# Review of a minibinder against a Streptomyces secreted protein

The binder covered a patch of Secreted Protein from Streptomyces where a short aromatic helix met several loops. Structures and outcomes here were computed rather than measured, so real binding may differ.

Target sequence: MTTYEPAGRSGRRRTGRWALLAATAALATALTAPPAAAGTGQETGTQRICNTRTGVSHTDHTGQTFTTDLYCENAVADVFASPQNYGTVVAKLVTTLSWFVCWETGELHAGGNRIWYYTQGDRILNWPLREGWGYVPAFYLWTAEDPFPGLPPCVPTLKQKTGS

Starting binder, 86 residues: RDRLRGRGRGGDYDREEVREFVRLQRRVRQAKAVVMAIEDKDSPEGQAAQETFLEAAAEARDFWWDVDDPAAFERLVAEIDKEEQQ

A model of the two together, with the target as the first chain:
Amino acid sequence: MTTYEPAGRSGRRRTGRWALLAATAALATALTAPPAAAGTGQETGTQRICNTRTGVSHTDHTGQTFTTDLYCENAVADVFASPQNYGTVVAKLVTTLSWFVCWETGELHAGGNRIWYYTQGDRILNWPLREGWGYVPAFYLWTAEDPFPGLPPCVPTLKQKTGS
Amino acid sequence: RDRLRGRGRGGDYDREEVREFVRLQRRVRQAKAVVMAIEDKDSPEGQAAQETFLEAAAEARDFWWDVDDPAAFERLVAEIDKEEQQ
């Protein structure tokens, strides 16, 4: 039995059965007058994708919302509860093109830096009340630079687990 | 007893254990660089490189490291890494 269905990534699919195609395209036509080229790294086909996006909406388990993310190819990764202990793995990130909402400075990891990216994993392993939200060490992301330009640092509320 | 072998202890880091961390770090970084240099991720070469990276990452994940003095630890890591490149 290998059916792992990552309910933890449903933050993008909204309640409205509105089908993605309907809601966005029509409205944004005039306003999306291609300021989008800010990014960079946007390659086609089989090439790597890693760029920041604005105008997204993610809400984590604490109710905090994020309107910027890094949309980036990644290796299958462990999602850690904290960027400071290399400890409890709360989820697995099994998608290989994923979003990450902020970066945090944590412990030195095997990638040779202290940058960790906050995201929601696909398969919950521990602490289900966190809904798979946690930190991925930067070496799992196919980024050319860490922290990735344009992604904001995380705010303190993302550390509630250690702040008790 | 020796279950703390892969862990820092009060600022007195075992040089051999830090060398093991440097080795693991080098493997991960080298494997990542190979993946990043390949333009076609779906090619056989690209997929093989990603598998090598995942093996290196798994080895690094299995090496538990609890650091209580990050600045001292990081200085020793940098010293050893530089020595091993010569």

The binder's first two helices initially met target Phe139, Tyr140 and Trp142, while its third reached target Leu108 and Arg114. Each variant carried swaps in the binder and was compared with the baseline, the best design up to then.

## 1. Positions 32 and 54

The first variant combined p.Lys32Tyr and p.Leu54Phe. Lys32 had hydrogen-bonded to the target backbone at Ala138 and Leu141; Leu54 had grazed target Ala75 and Val76. Owing to this pair, the predicted complex weakened sharply. No reliable placement emerged, perhaps because tyrosine could not reproduce lysine's bonds.

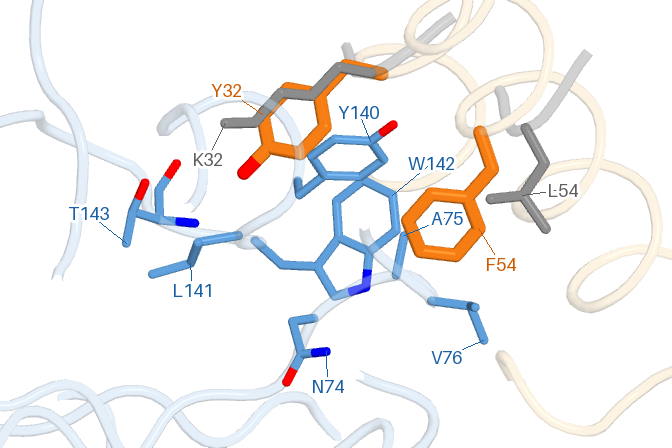
Swaps p.Lys32Tyr and p.Leu54Phe on the earlier pose near target Val76 and Trp142, with old side chains gray, new ones orange and target residues blue. These views use one predicted model apiece and draw its polar contacts as dashes; the discussion ignores those that don't recur across predictions.

## 2. Positions 36, 38, 39 and 42

Next came p.Met36Phe, p.Ile38Thr, p.Glu39Lys and p.Asp42Phe. Met36 had rested on target Trp142, while the other three, in a loop, had touched little. The prediction flagged a possible large affinity loss. Docking became uncertain, leaving the cause unclear.

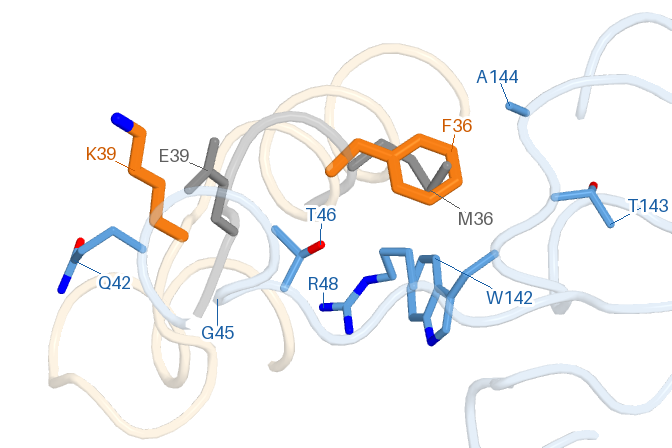
Swaps p.Met36Phe and p.Glu39Lys near target Thr46 and Trp142.

## 3. Positions 29, 41, 53 and 61

This variant carried p.Arg29Gln, p.Lys41His, p.Phe53Glu and p.Arg61Val. Arg29 had met target Gly111, Lys41 and Arg61 had formed salt bridges to target Glu73 and Asp78, and Phe53 had nestled among target Ala75, Phe139, Tyr140 and Trp142. The binder ended up with much worse predicted binding. It found no dependable position; putting a charge in that hydrophobic hollow and removing the bridges were both plausible costs.

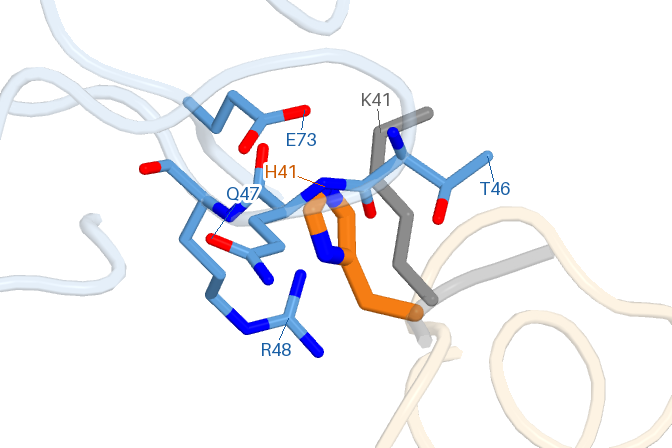
Swap p.Lys41His on the earlier pose near target Arg48 and Glu73.

## 4. Positions 21, 32, 35 and 61

The swaps were p.Phe21Ile, p.Lys32Val, p.Val35Leu and p.Arg61Thr. Phe21 had skimmed the target's Leu108 loop and Val35 had touched target Trp142; Lys32 and Arg61 had supplied polar links. Against the baseline, the computed result was far worse. The placement was unresolved, though valine's inability to make lysine's side-chain hydrogen bonds may have contributed.

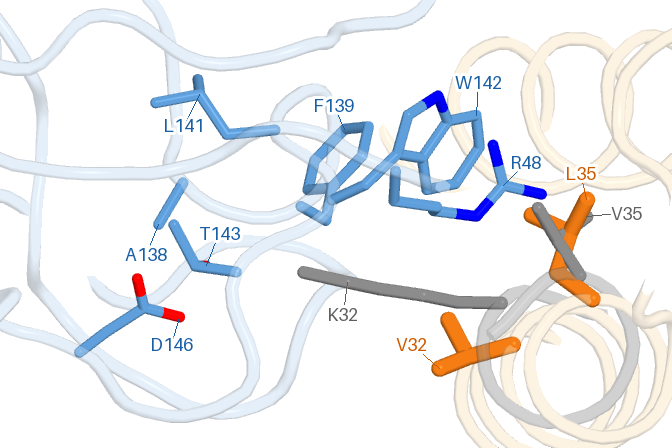
Swaps p.Lys32Val and p.Val35Leu on the earlier pose near target Leu141 and Trp142.

## 5. Positions 29 and 61

Here p.Arg29Phe and p.Arg61His replaced the arginines contacting target Gly111 and Asp78, respectively. With these swaps, the modelled complex weakened. The binder shifted, Phe29 found no lasting partner, and His61 lay against target Phe80. Binder Val35 also lost its backbone hydrogen bond to target Arg48, so the new ring contact may have been insufficient compensation.

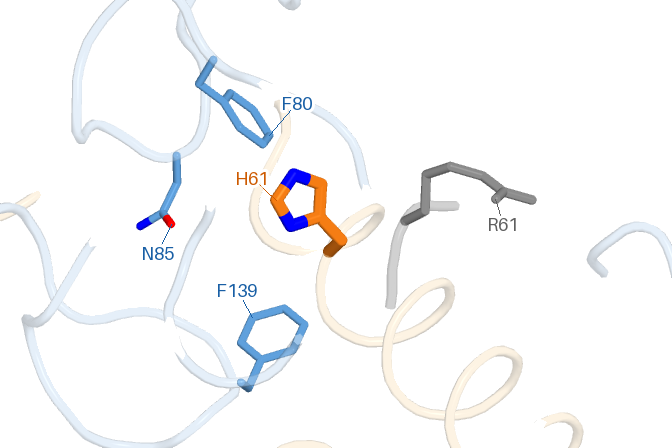
Swap p.Arg61His near target Phe80, with the old binder overlaid on the new pose.

## 6. Positions 4, 32, 39 and 74

This set comprised p.Leu4Gly, p.Lys32Arg, p.Glu39Pro and p.Glu74Asp. Leu4 and Glu39 had touched little or nothing, Lys32 had bonded to the target backbone, and Glu74 had met target Leu108 and Arg114. The prediction flagged a possible affinity gain, and all four swaps entered the baseline.

In a shifted pose, Arg32 hydrogen-bonded to the backbone of target Phe139, Leu141 and Thr143 while lying against Phe139 and Trp142. Asp74 kept the salt bridge to target Arg114, and binder Phe21 settled against target His109. Arginine's broad, flat guanidinium group plausibly suited backbone carbonyls flanked by rings, although its contribution was not isolated.

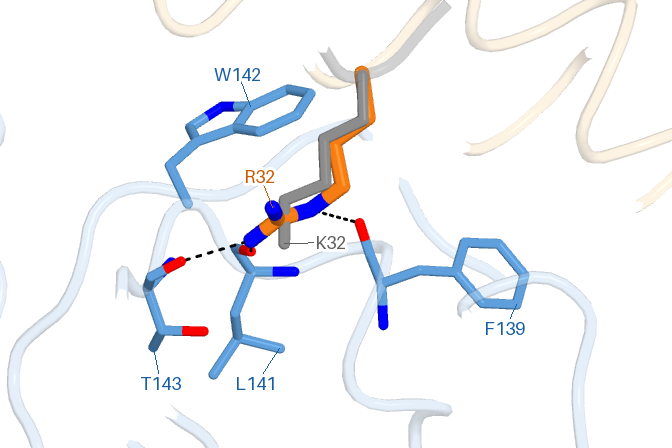
Swap p.Lys32Arg near target Phe139, Leu141, Trp142 and Thr143, with the old binder overlaid on the new pose.

## 7. Positions 21, 32, 35 and 54

The variant joined p.Phe21Val, p.Arg32Glu, p.Val35Phe and p.Leu54Phe. Phe21 had covered target Leu108 and His109, Arg32 and Val35 had flanked target Trp142, and Leu54 had made only glancing contact. Predicted binding ended up much worse. The binder docked differently, with Glu32 at target Tyr86 and Phe54 on the Leu108 loop. Glutamate cannot donate hydrogen bonds to carbonyls, which may have helped dislodge it.

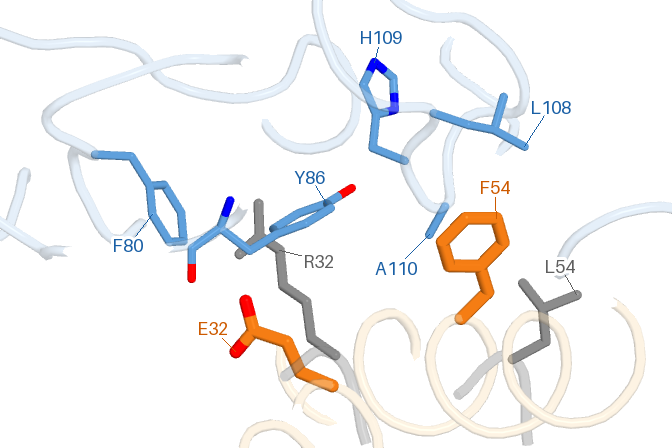
Swaps p.Arg32Glu and p.Leu54Phe near target Tyr86 and Leu108, with the old binder overlaid on the new pose.

## 8. Positions 28 and 53

Swaps p.Val28Lys and p.Phe53Lys replaced a valine touching target Ala110 and Phe139 and the ring in the neighboring hollow. Relative to the baseline, the prediction was far worse. No trustworthy arrangement appeared, probably because burying charges against nonpolar surface was costly.

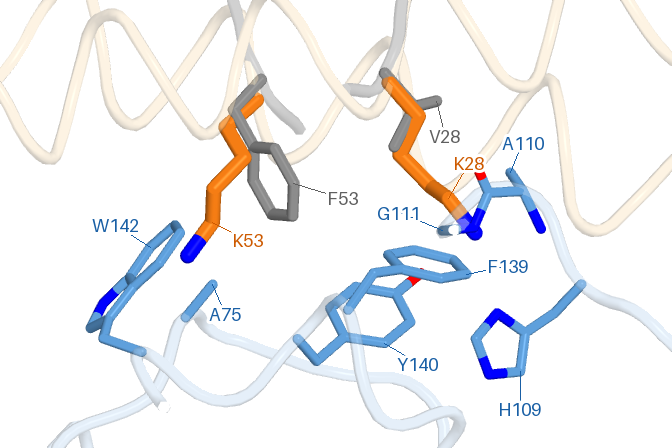
Swaps p.Val28Lys and p.Phe53Lys on the earlier pose near target Ala110, Phe139 and Tyr140.

## 9. Positions 39 and 48

With p.Pro39Asp and p.Ala48Ile, the variant altered a proline brushing target Thr44 and an alanine without steady contacts. The predicted complex held about as before, and the baseline stayed. As the pose shifted, Asp39 formed a backbone-to-backbone hydrogen bond with target Thr46, while binder Ala57 left target Phe139. These changes may have cancelled out.

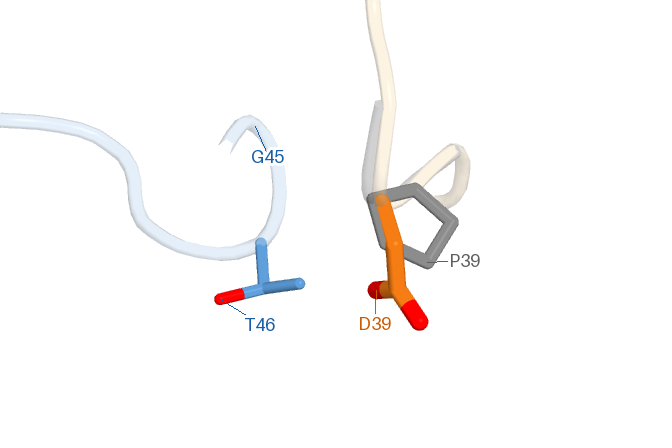
Swap p.Pro39Asp near target Gly45 and Thr46, with the old binder overlaid on the new pose.

## 10. Positions 47 and 62

Swaps p.Gln47Leu and p.Asp62Lys changed second-helix residues that had no persistent target partner. The prediction flagged a possible affinity gain, and both joined the baseline. Neither new side chain made steady contact, but binder Gln50 and Leu54 now leaned on target Trp142 and Tyr140, while binder Arg29 left target Gly111. Any benefit was probably indirect, perhaps through better seating of the helix.

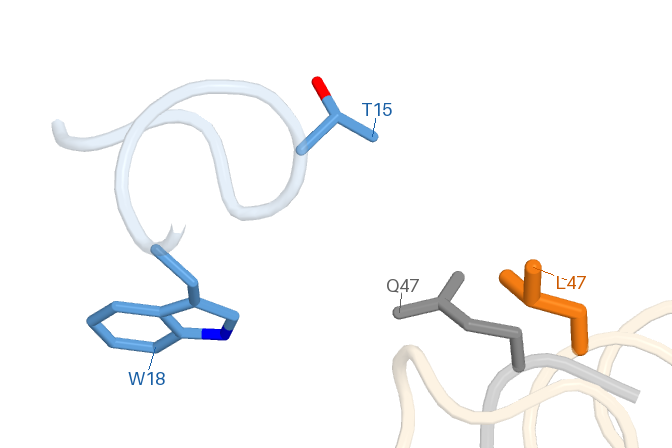
Swap p.Gln47Leu with target Thr15 and Trp18.

## 11. Positions 21 and 61

This variant paired p.Phe21Ile with p.Arg61Glu. Phe21 had spanned target Leu108 through Ala110, and Arg61 had lain against target Phe80. The binder ended up with worse predicted binding. In a shifted pose, Glu61 met target Tyr86 and hydrogen-bonded to Tyr140, but Ile21 lost contact and binder Arg32 lost a bond to target Thr143. Isoleucine may have lacked the ring's reach.

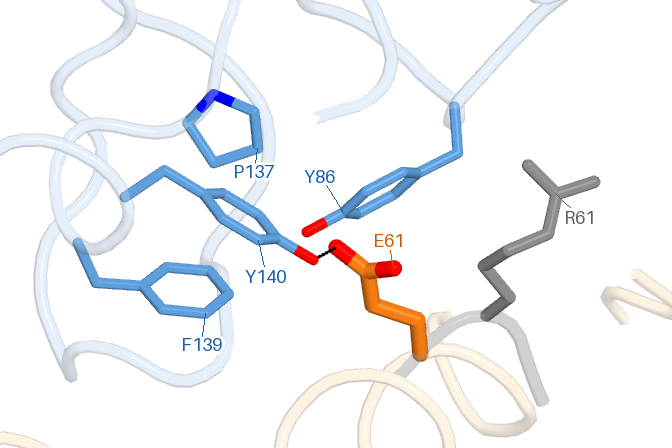
Swap p.Arg61Glu near target Tyr86 and Tyr140, with the old binder overlaid on the new pose.

## 12. Positions 32 and 53

Swaps p.Arg32Asn and p.Phe53Tyr altered the backbone-binding arginine and the hollow-filling ring, both touching target Phe139 and Trp142. The computed result fell far below the baseline, with no credible docking. Asparagine may have been too short, or tyrosine's hydroxyl hard to bury; the pairing could not separate these explanations.

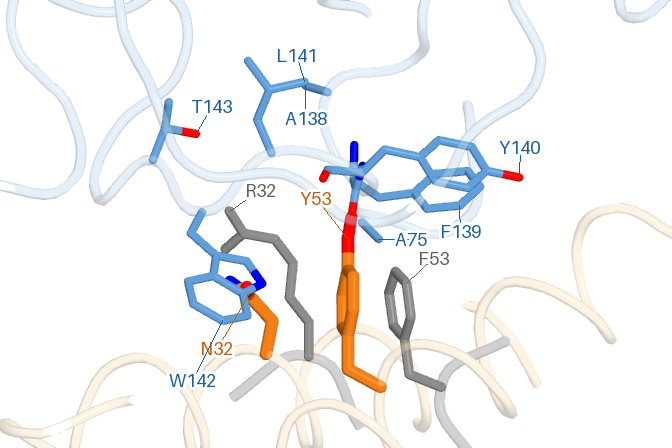
Swaps p.Arg32Asn and p.Phe53Tyr near target Phe139, Tyr140 and Trp142.

## 13. Positions 35 and 41

Here p.Val35Met and p.Lys41Pro replaced residues resting on target Trp142. Owing to the pair, the predicted complex weakened. Met35 kept that contact and made a backbone hydrogen bond to target Arg48, but Pro41 and binder Gln50 left the tryptophan, and binder Arg32 lost a bond to target Thr143. Poorer coverage of the tryptophan was a plausible cause.

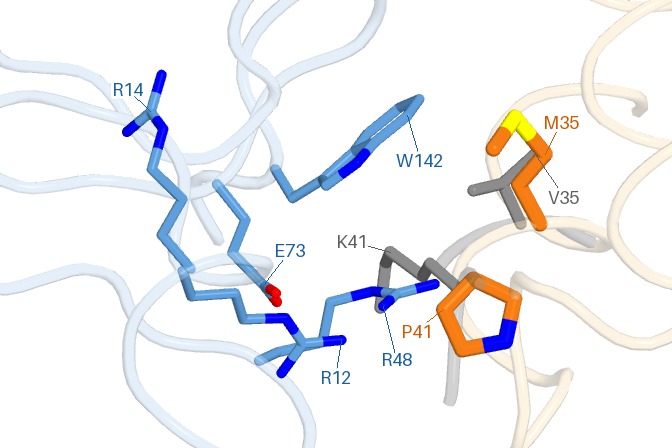
Swaps p.Val35Met and p.Lys41Pro near target Arg48 and Trp142.

## 14. Positions 63 and 70

Swaps p.Phe63Leu and p.Pro70Leu changed peripheral residues: Phe63 had brushed target Asn85, Tyr86 and Glu107, and Pro70 target Arg114. The prediction flagged a possible affinity loss. Leu63 had no lasting partner, and Leu70 stayed marginal. Binder Trp65 lost its backbone hydrogen bond to target Glu107 and binder Phe21 left target Ala110, suggesting that the original residues supported their neighbors.

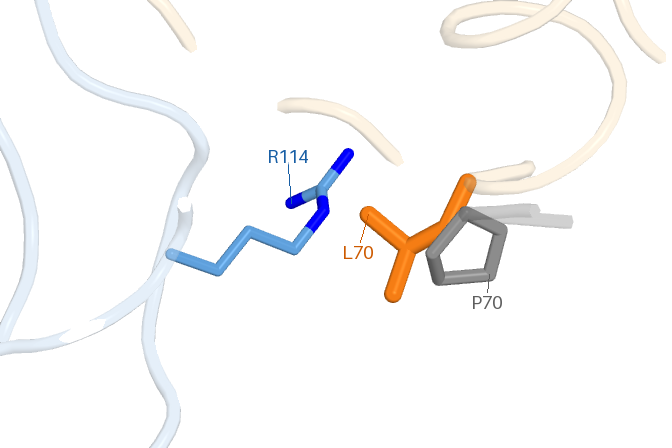
Swap p.Pro70Leu near target Arg114.

## 15. Positions 42, 54, 63 and 73

The swaps were p.Asp42Glu, p.Leu54Ala, p.Phe63Leu and p.Phe73His. Asp42 had formed a salt bridge with target Arg17, Leu54 and Phe73 had met target Tyr140 and Leu108, and Phe63 had been peripheral. Predicted binding ended up worse. The pose shifted and those contacts vanished, as did binder Trp65's bond to target Glu107. Smaller or more polar side chains probably covered the hydrophobic surface less well.

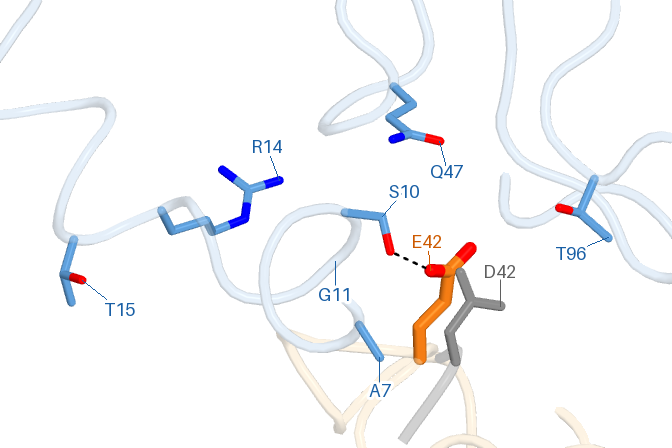
Swap p.Asp42Glu near target Arg14 and Thr96.

## 16. Positions 37, 41, 63 and 74

This variant combined p.Ala37Ile, p.Lys41His, p.Phe63Tyr and p.Asp74Gly. Ala37 and Phe63 had touched little or nothing, Lys41 had met target Trp142, and Asp74 had paired with target Arg114. Against the baseline, the prediction was far worse. The binder shifted: His41 hydrogen-bonded to target Arg48, but the salt bridge disappeared, binder Phe21 left target Leu108 and His109, and binder Leu54 left target Tyr140. Those losses likely outweighed the new bond.

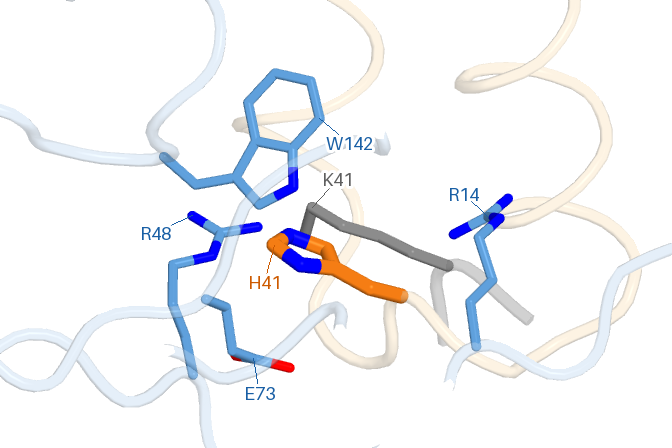
Swap p.Lys41His near target Arg48 and Trp142.

## The resulting design

Variant 10 was the best overall, with a confidently modelled interface and far better predicted binding than the start. It carried p.Leu4Gly, p.Lys32Arg, p.Glu39Pro, p.Gln47Leu, p.Asp62Lys and p.Glu74Asp.

Final sequence: RDRGRGRGRGGDYDREEVREFVRLQRRVRQARAVVMAIPDKDSPEGLAAQETFLEAAAEARKFWWDVDDPAAFDRLVAEIDKEEQQ

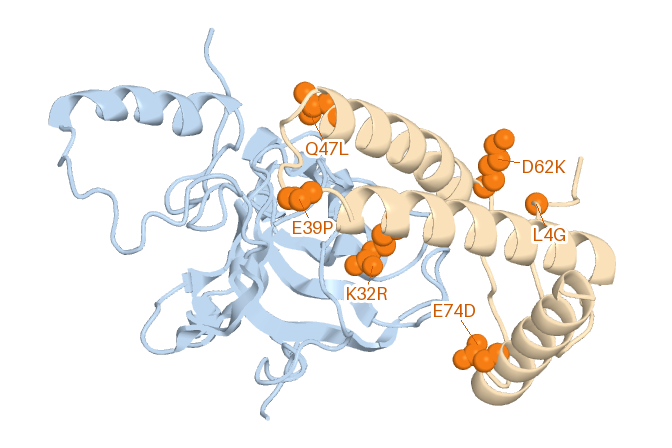
The final complex, with the target pale blue, the binder pale orange and side chains differing from the start as orange spheres.

## What the predictions favored

Because swaps always came in groups, these preferences remained inferences. At the center, the predictions favored a long hydrogen-bond donor, arginine, at binder position 32, reaching the target backbone from Phe139 to Thr143. They also favored hydrophobic cover of target Phe139, Tyr140 and Trp142 by binder Val28, Val35, Met36, Phe53 and Leu54, helped by Lys41 and Gln50.

Along the target's Leu108 loop, they favored aromatic rings at binder positions 21 and 73, an acid at 74 facing target Arg114, and retention of binder Phe63 near the Trp65 backbone contact.

They disfavored variants with charges at binder positions 28 or 53, short or acidic side chains at 32, or smaller residues at 21. New peripheral hydrogen bonds brought no predicted gain when established contacts were lost alongside them.